# Fitting a nanobody to a mixed polar and hydrophobic site on a UPF0102 protein

How does a binder grip a surface where greasy side chains lie among amides, histidines and arginines? Covering the hydrophobic parts helps, but polar groups buried along with them need hydrogen-bond partners to replace the water they lose. That is the problem posed by this site on UPF0102 protein UX39_C0002G0045 from Candidatus Magasanikbacteria. All structures and binding outcomes here are computed, and none is measured in the lab.

Target sequence: MAQGGNTKLTLGRWGEEQAAHYIRGLGFNVLERNFFARVGELDIVAQRHGVLNFFEVKTRRNASHGTHESVTAGKRHRFACAVRVYLQRRRVPHDHPCQCGVITVVGFPGGPCAITLWYLSTFDLTWF

Starting nanobody: EVQLVESGGGLVQAGGSLRLSCVASGITISDRLMAWYRQPPGNERDWVATIAGSSSIYADSVKGRFTVSRDNAKNTLYLQMNSLEPEDTATYYCWDLYDSIWGQGTLVTVSS

Computed backbone of the complex, before any changes:
Amino acid sequence: MAQGGNTKLTLGRWGEEQAAHYIRGLGFNVLERNFFARVGELDIVAQRHGVLNFFEVKTRRNASHGTHESVTAGKRHRFACAVRVYLQRRRVPHDHPCQCGVITVVGFPGGPCAITLWYLSTFDLTWF
Amino acid sequence: EVQLVESGGGLVQAGGSLRLSCVASGITISDRLMAWYRQPPGNERDWVATIAGSSSIYADSVKGRFTVSRDNAKNTLYLQMNSLEPEDTATYYCWDLYDSIWGQGTLVTVSS
């Protein structure tokens, strides 16, 4: 039986797993998880219909701590930098179709799980 | 060692057709996200088409004229180019996301 002793450390991993399952149900193919760069990280890299998608996953135990996620300029900057590093490392030319989004997961293992996906505009990528 | 080798380029008159091939070695290309790009003389590489699983997408400038496909048994990616125009003149490259590699390119010249 899995114990809940590492719930804080494993809540994020649980949320990423739920997010990955969720987007697979929407027709995405998950290409890579937990891509790390010096200045930031990407939780999920996926594709659907040949379009590259980069997702940040945000996990909360319950809605009272906010499905309203205030993304600071610093957090968005690190995400965008990680996307740029990924594109450079995979040698992806600048005009390949790409999208960036946020997946929010509200819940916990053995409990409720509500998931939403929304996309960031391409404008958010051009400022870095 | 992973390699992508393009072939099938050449000189063709406007309105003609060519099929480019990209033979992969050291990897199995089935189900991979792969793409064709082209570099017109004196310009940057432009995206042409992407294949991923059973889906394919195309740049607006080539939709309806070009078709990307693959033959898993031959480990080969193809680009069928129909109704060629002088603006299609470029060196064509194939690319693989997973191993982050490019082929050496094959030159296509379309004359009027």
């Amino acid at each position: 039986m899995a114990q809940g002793g590492n719930t804080k450390l494993t809540l994020g991993r649980w949320g990423e797993e739920q997010a990955a399952h969720y987007i697979r149900g929407l027709g995405f193919n998950v290409l890579e998880r937990n891509f790390f760069a010096r200045v930031g990280e990407l939780d999920i890299v996926a594709q659907r219909h040949g379009v590259l998608n980069f997702f940040e996953v945000k996990t909360r135990r319950n809605a009272s701590h906010g499905t309203h996620e205030s993304v600071t300029a610093g957090k968005r900057h690190r995400f965008a930098c990680a996307v740029r590093v990924y594109l450079q490392r995979r040698r992806v030319p600048h005009d390949h179709p790409c999208q960036c989004g946020v997946i929010t997961v509200v819940g916990f293992p053995g409990g409720p799980c509500a998931i939403t996906l929304w996309y960031l505009s391409t404008f958010d990528l051009t400022w870095f | 060692e992973v390699q992508l080798v393009e072939s099938g380029g050449g000189l063709v008159q406007a309105g003609g057709s060519l099929r480019l091939s990209c033979v992969a070695s050291g990897i199995t290309i089935s189900d991979r996200l792969m793409a064709w790009y082209r570099q017109p003389p004196g310009n940057e590489r432009d995206w042409v088409a992407t294949i991923a699983g059973s889906s394919s997408i195309y740049a607006d400038s080539v939709k309806g004229r070009f078709t990307v496909s693959r033959d898993n048994a031959k480990n080969t990616l193809y680009l069928q180019m129909n109704s060629l125009e002088p603006e299609d003149t470029a060196t064509y490259y194939c690319w693989d996301l997973y191993d982050s590699i490019w082929g050496q390119g094959t030159l296509v010249t379309v004359s009027s």

Numbering runs sequentially along each chain, without an antibody scheme. At the start, the binder's CDR1 and CDR2 meet the target around Gln47, His49, Gly50 and Leu52. CDR3 reaches target Arg90, Arg91 and Val92, and the framework lies against the loop from Pro93 to Pro97. Each variant swaps binder residues in the best design so far, called the parent, and is compared with it.

## 1. L33V+I57F+L97F

Under L33V+I57F+L97F, predicted affinity goes down sharply. In the parent, Leu33 in CDR1 touches target Gln47 and Leu52, Ile57 in CDR2 touches Gly50 and Pro97, and Leu97 in CDR3 touches Arg90. The variant has no reliable pose, suggesting that hydrophobic character alone is not enough when shapes change.

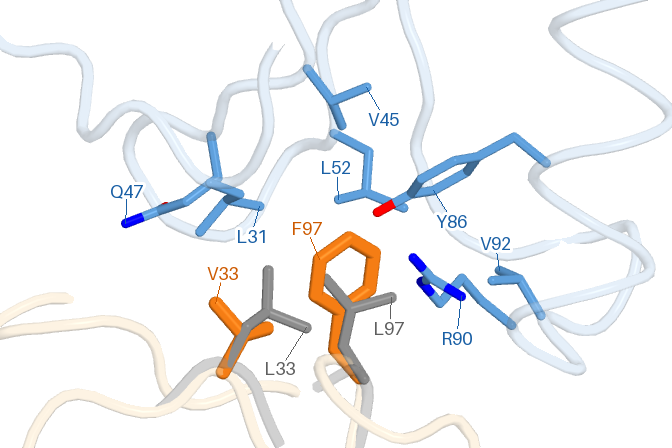
L33V and L97F overlaid on the parent's pose, with old side chains gray, new ones orange and target residues, including Gln47, Leu52 and Arg90, blue. These views use one predicted model apiece and draw its polar contacts as dashes; some don't hold up in repeat predictions, and the text doesn't count them.

## 2. A52F+S55Q

For A52F+S55Q, the predicted binding verdict is favorable. In CDR2, Ala52 reaches only target Gln47, while the phenylalanine ring also covers Asn29 and Leu31. Gln55 keeps serine's contact with target His49 and adds hydrogen bonds to its backbone and to Gln47. Pairing a ring with an amide plausibly suits this mixed surface, though their shares cannot be separated. This becomes the parent.

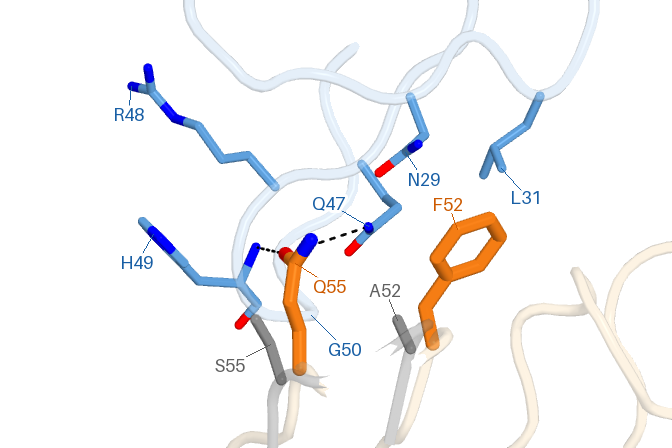
A52F and S55Q beside target Asn29, Leu31, Gln47 and His49.

## 3. T50H+F52T+W95Y

The T50H+F52T+W95Y variant's computed affinity is far lower than the parent's. The swaps remove Thr50, which hydrogen-bonds to target His96, the new Phe52 ring, and CDR3's Trp95, which bonds to the Arg90 backbone and touches Val92. With no dependable pose, the loss cannot be assigned among them.

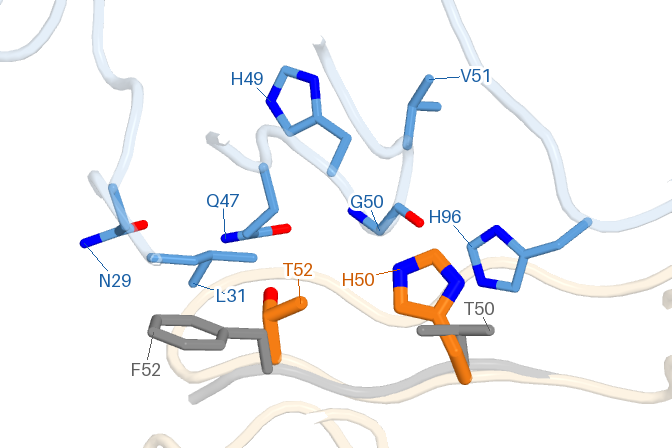
T50H and F52T overlaid on the parent's pose, near target Leu31, Gln47 and His96.

## 4. I57M+L97S

The modelled outcome of I57M+L97S is a large loss of binding. Ile57 rests on target His49 and Gly50, and Leu97 on Arg90. Methionine is more flexible and serine offers little packing surface, so either might loosen the fit, but the variant's placement is uncertain.

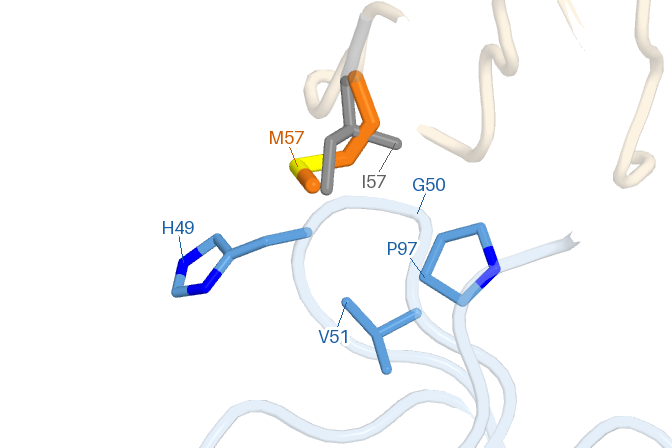
I57M overlaid on the parent's pose, by target His49, Gly50 and Pro97.

## 5. F52N+Y98R

Introduced into the binder, F52N+Y98R severely compromises predicted affinity, and no clear pose emerges. Asparagine probably cannot cover target Asn29, Leu31 and Gln47 as the ring does. In CDR3, Tyr98 only grazes target Arg90, and arginine brings a like charge there.

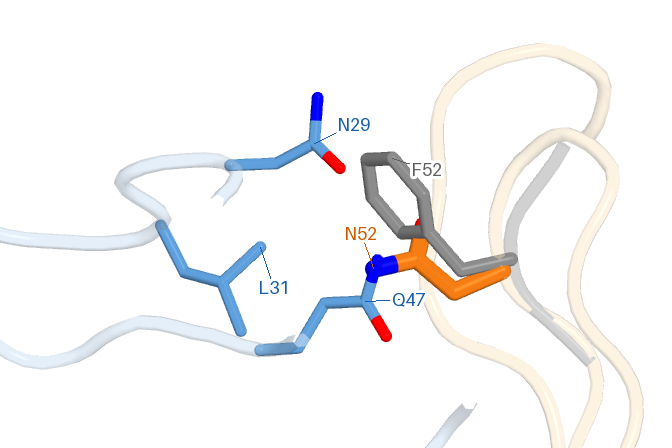
F52N overlaid on the parent's pose, facing target Asn29, Leu31 and Gln47.

## 6. L33F+L97T

With L33F+L97T, expected affinity falls steeply. The parent's Leu33 lies against target Gln47 and its Leu97 against Arg90. One gives way to a ring and the other to a shorter, polar side chain. The model cannot place the result with confidence, leaving the cause open.

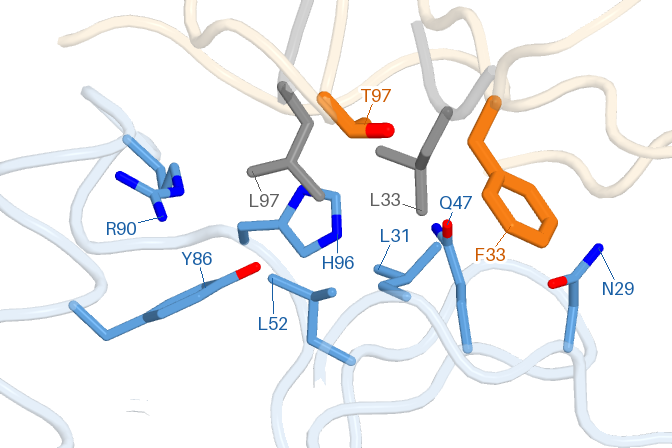
L33F and L97T among target Gln47, Leu52, Tyr86 and Arg90.

## 7. Q55S+L97F

The computed verdict on Q55S+L97F is strongly unfavorable. Ser55 still touches target His49 but loses glutamine's hydrogen bonds. Phe97 leaves target Arg90 for Leu31, Leu52 and Tyr86. Meanwhile, binder Phe52 loses Leu31, Trp95 loses its backbone bond, and Ser100 switches its bond from the Arg89 backbone to that of Arg90. The new packing apparently cannot pay for these disruptions.

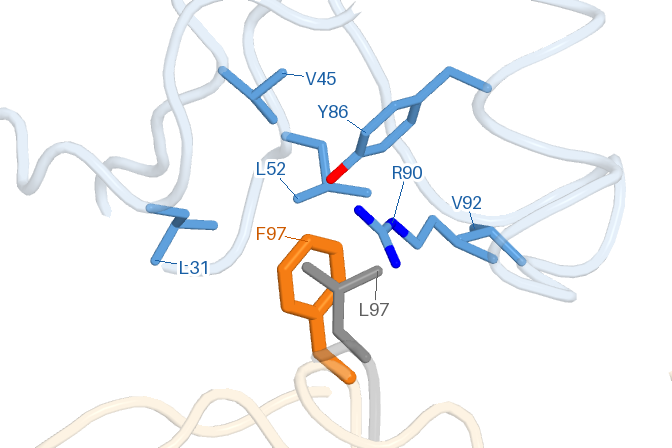
L97F among target Leu31, Leu52, Tyr86 and Arg90.

## 8. L33Y+Y98K

The L33Y+Y98K variant's predicted affinity is higher than the parent's. Where Leu33 touches only target Gln47, tyrosine also meets Leu31, Gly50, Leu52 and His96, and hydrogen-bonds to His96 and the Gly50 backbone. A ring with a polar tip can both cover a surface and satisfy its polar groups.

Binder Thr50 loses its bond to target His96, but framework Tyr37 gains one. Binder Trp95 now touches that histidine too, and Leu97 reaches target Leu52. Lys98 only brushes Arg90, as Tyr98 did, so Tyr33 is the likelier contributor, though neither is tested alone. Both swaps pass into the new parent.

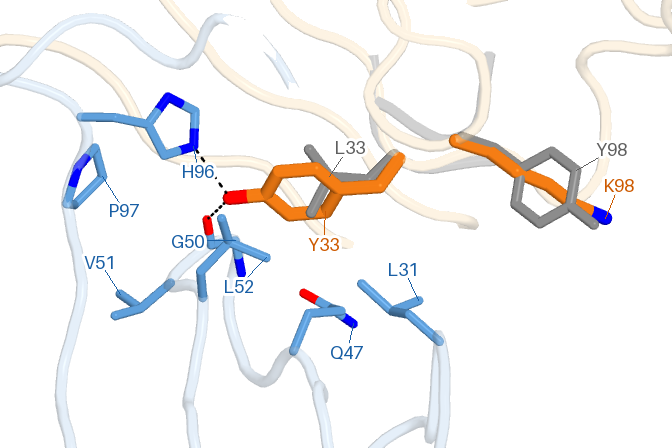
L33Y and Y98K, with target Leu31, Gln47, Gly50, Leu52 and His96.

## 9. Y33F+S100L

For target engagement, Y33F+S100L brings a large predicted loss and no trustworthy pose. Phe33 lacks the hydroxyl available to target Gly50 and His96. In CDR3, Ser100 bonds to the target's Arg89 backbone, touches Arg90 and bonds through its own backbone to Arg91. Leucine removes a hydroxyl there too, so either swap could be responsible.

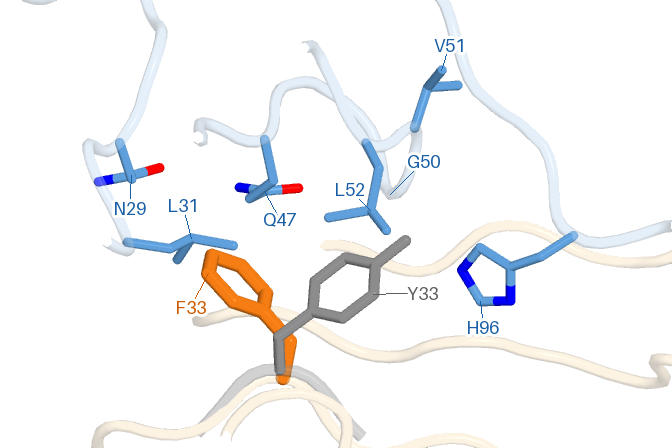
Y33F overlaid on the parent's pose, near target Gly50, Leu52 and His96.

## 10. L97K+S100P

L97K+S100P gives a badly compromised affinity in the model, with the pose unresolved. Leu97 now packs against target Leu52, Tyr86 and Arg90, a likely poor setting for a positive charge. Proline at 100 has neither serine's hydroxyl nor a backbone NH to donate.

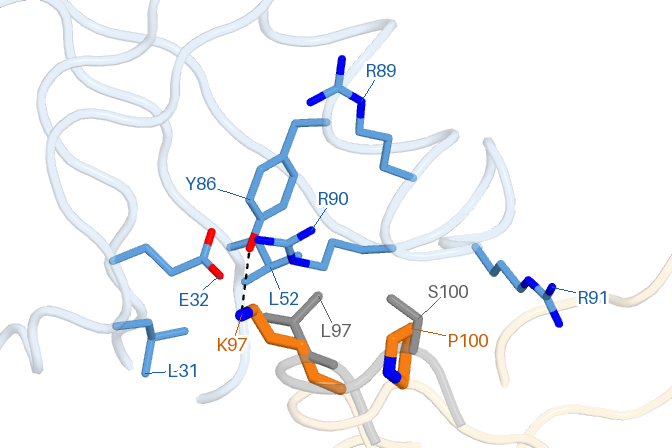
L97K and S100P near target Tyr86, Arg89, Arg90 and Arg91.

## 11. Q55S+L97Y

Under Q55S+L97Y, computed affinity drops a long way. Tyr97 keeps leucine's partners, adds target Leu31 and hydrogen-bonds to Tyr86, while the backbone at binder 97 and 98 bonds to Arg90. However, Ser55 gives up glutamine's bonds and hardly reaches target His49. Binder Tyr33 and Phe52 both lose Leu31, and Trp95 loses its backbone bond. As in variant 7, a ring at 97 may gain contacts at other residues' expense, but Q55S clouds both comparisons.

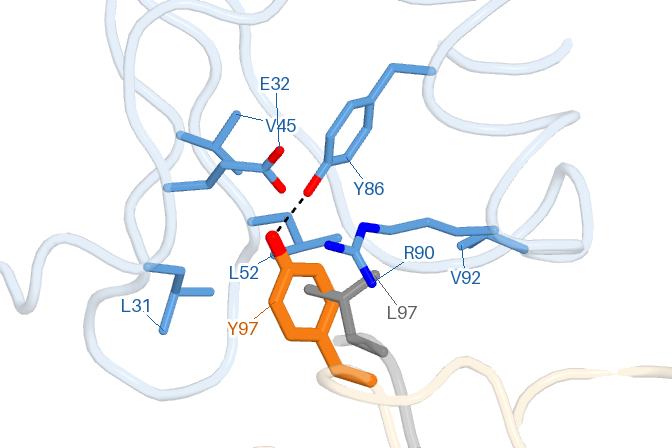
L97Y among target Leu31, Leu52, Tyr86 and Arg90.

## 12. W95E+S100I

For W95E+S100I, the predicted verdict is heavily unfavorable. The parent's Trp95 and Ser100 hold the target backbone at Arg90 and Arg89. The variant docks differently: Glu95 forms a salt bridge with target Arg48 and a hydrogen bond with His49, while Ile100 touches Phe28. These attractive contacts seem a poor substitute for the original arrangement.

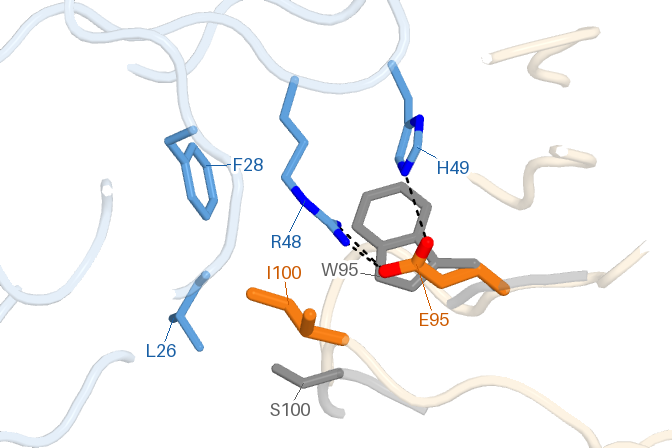
W95E and S100I with target Phe28, Arg48 and His49, the parent overlaid on the variant's pose.

## 13. F52Y+Q55Y

The F52Y+Q55Y variant's expected affinity is lower than the parent's. Tyr52 covers the same target residues as phenylalanine, Asn29, Leu31 and Gln47, with no added bond. Tyr55 touches His49 but loses the bonds to its backbone and to Gln47, which is the most visible explanation.

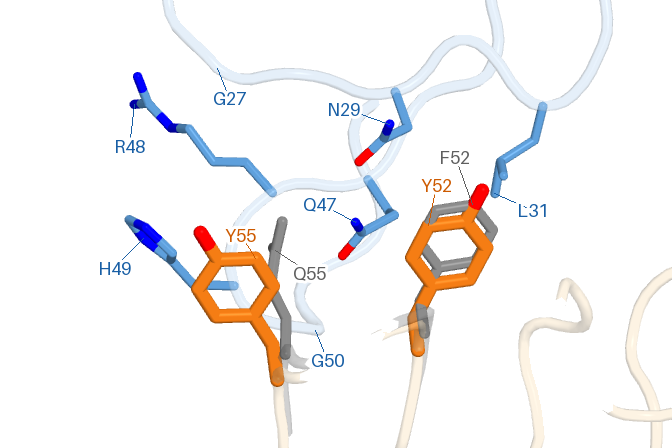
F52Y and Q55Y beside target Asn29, Leu31, Gln47 and His49.

## 14. Y33M+F52H+Q55E

The computed result of Y33M+F52H+Q55E is a major loss of binding, without a credible pose. All these positions meet target Gln47 in the parent. Methionine lacks tyrosine's ring and hydroxyl, histidine is more polar than phenylalanine, and glutamate cannot donate to a backbone carbonyl as glutamine can. Any of these could matter.

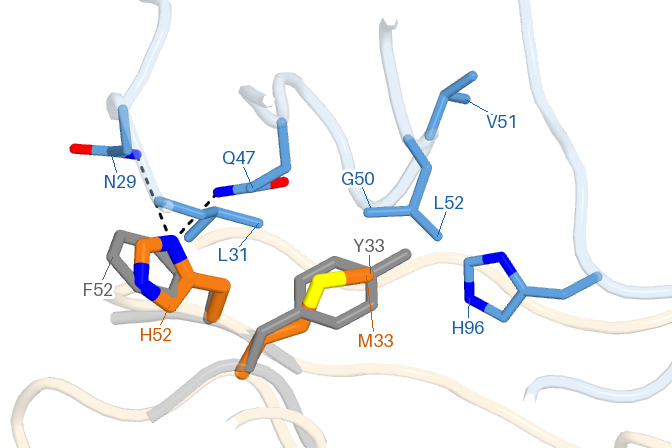
Y33M and F52H near target Leu31, Gln47, Gly50 and His96.

## 15. S56Y+S100F

Placed in the binder, S56Y+S100F greatly weakens predicted affinity. Ser56 in CDR2 only skims target His49, whereas Ser100 sits against Arg89, Arg90 and Arg91. A ring at 100 would lose serine's hydroxyl and might crowd that stretch, but no firm pose is available to show it.

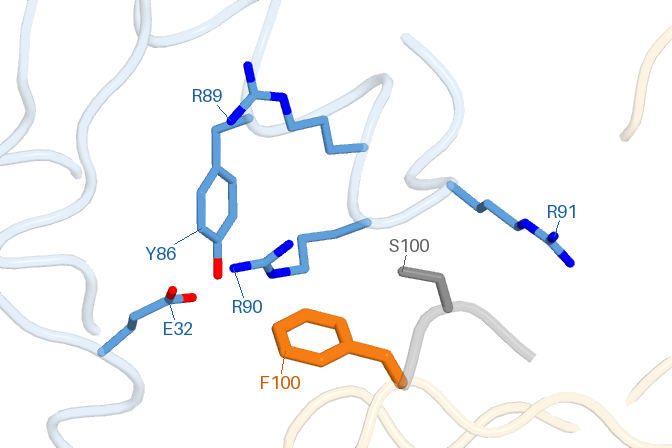
S100F beside target Arg89, Arg90 and Arg91.

## 16. T50S+W95R

With T50S+W95R, modelled affinity goes far down and the pose becomes uncertain. Serine trims a methyl from Thr50, which touches target Gly50. Arginine replaces the indole that packs against target Val92 and His96 and bonds to the Arg90 backbone. Positive charge near the target's arginines is a plausible liability.

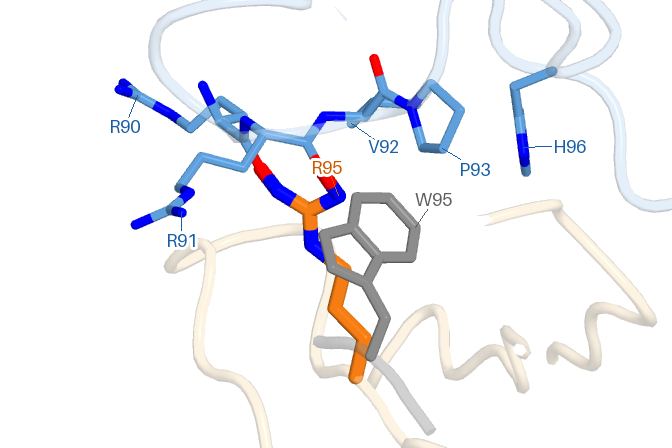
W95R near target Arg90, Arg91, Val92 and His96.

## 17. T50P+S54R+I57V

Looking at T50P+S54R+I57V, the predicted verdict is favorable. Position 50 moves its contact from target Gly50 to His96 and Pro97, where proline's compact ring may fit well. Val57 keeps isoleucine's contact with Gly50, and position 54, also in CDR2, makes no lasting contact as serine or arginine.

Framework Trp47 now bonds to the backbone of target Asp95 instead of bonding to that residue through its own backbone, and Leu97 loses target Leu52. No swap is isolated, and all three join the parent.

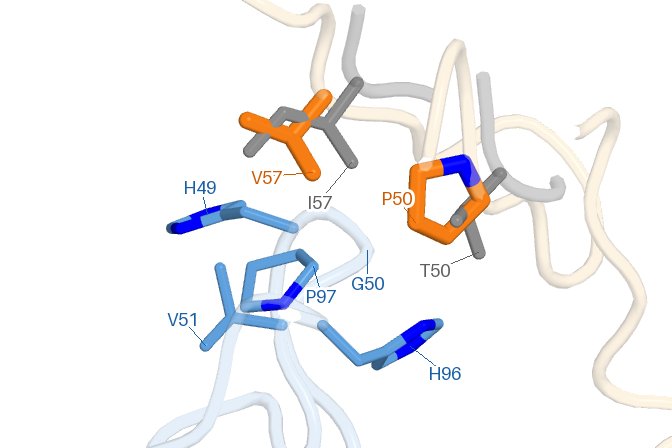
T50P and I57V by target Gly50, His96 and Pro97.

## 18. Y33N+L97P

The Y33N+L97P variant's computed affinity is much lower, and its placement is unreliable. Asparagine can form hydrogen bonds but is probably too short to span target Leu31, Gly50 and His96 as Tyr33 does. Proline replaces the leucine resting on target Tyr86 and Arg90 and may distort CDR3.

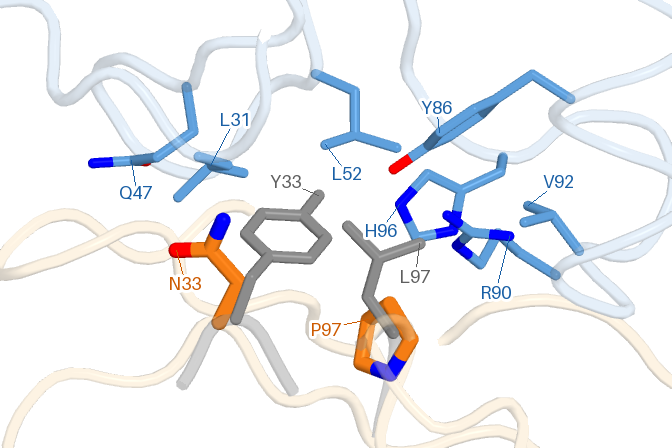
Y33N and L97P overlaid on the parent's pose, near target Leu31, Tyr86, Arg90 and His96.

## 19. P50V+S56T

The predicted outcome of P50V+S56T is a loss of binding. Val50 keeps target Pro97 but trades His96 for Gly50, and binder Trp47 regains a bond from its own backbone to target Asp95. Thr56, like serine, is only marginally in contact. The loss is consistent with a benefit from proline's packing against His96, without proving it.

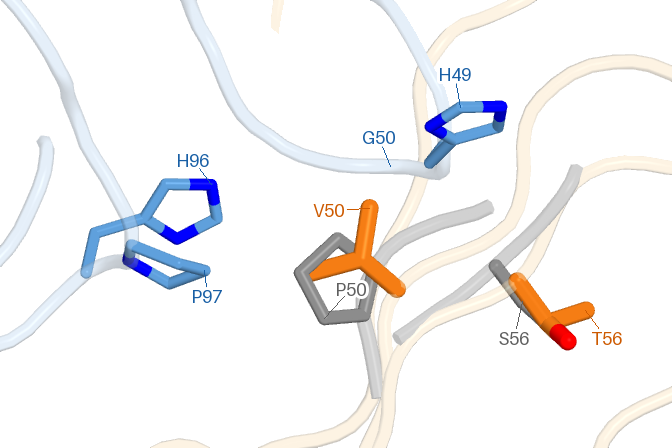
P50V and S56T near target His49, Gly50, His96 and Pro97.

## What this target wants

The best design is variant 17, carrying L33Y+T50P+A52F+S54R+S55Q+I57V+Y98K. Its predicted binding is far better than the starting nanobody's, and its interface is modelled with confidence.

Final sequence: EVQLVESGGGLVQAGGSLRLSCVASGITISDRYMAWYRQPPGNERDWVAPIFGRQSVYADSVKGRFTVSRDNAKNTLYLQMNSLEPEDTATYYCWDLKDSIWGQGTLVTVSS

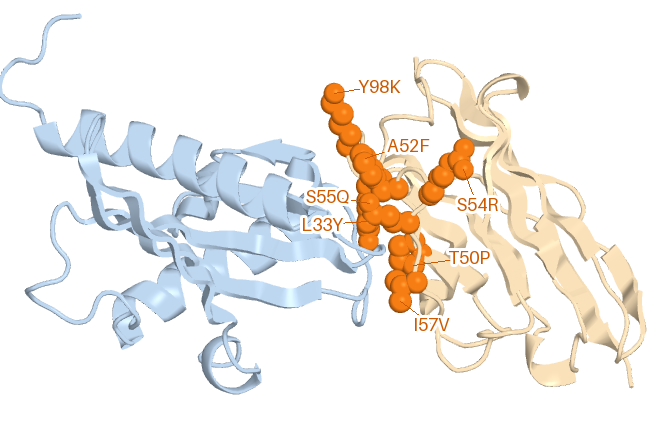
The final complex, with the target pale blue, the binder pale orange and side chains that differ from the start as orange spheres.

The predictions favor packing combined with well-placed, neutral hydrogen bonding. At binder position 33, they favor tyrosine, which covers target Leu31 and Leu52 while bonding to Gly50 and His96. In CDR2, they favor phenylalanine at 52 over target Asn29, Leu31 and Gln47, and glutamine at 55, which in the final model bonds to Asn29, Gln47 and the His49 backbone. Compact Pro50 sits against target His96 and Pro97, and Val57 against Gly50. Binder Arg54 and Lys98 have no evident interface role.

In CDR3, the predictions favor keeping Trp95 and the small, polar Ser100 bonded to the target backbone at Arg90 and Arg89, with Leu97 against Tyr86 and Arg90. Framework Tyr37, Trp47 and Trp102, never swapped, hold the target loop from Arg91 to Pro97.

Because swaps always come in groups, the cautions are inferences. The predictions argue against losing the ring at 52, the tyrosine at 33 or the amide at 55. They also argue against charge at 95 or 97, bulky hydrophobic groups at 100, and larger side chains that gain contacts while established hydrogen bonds disappear.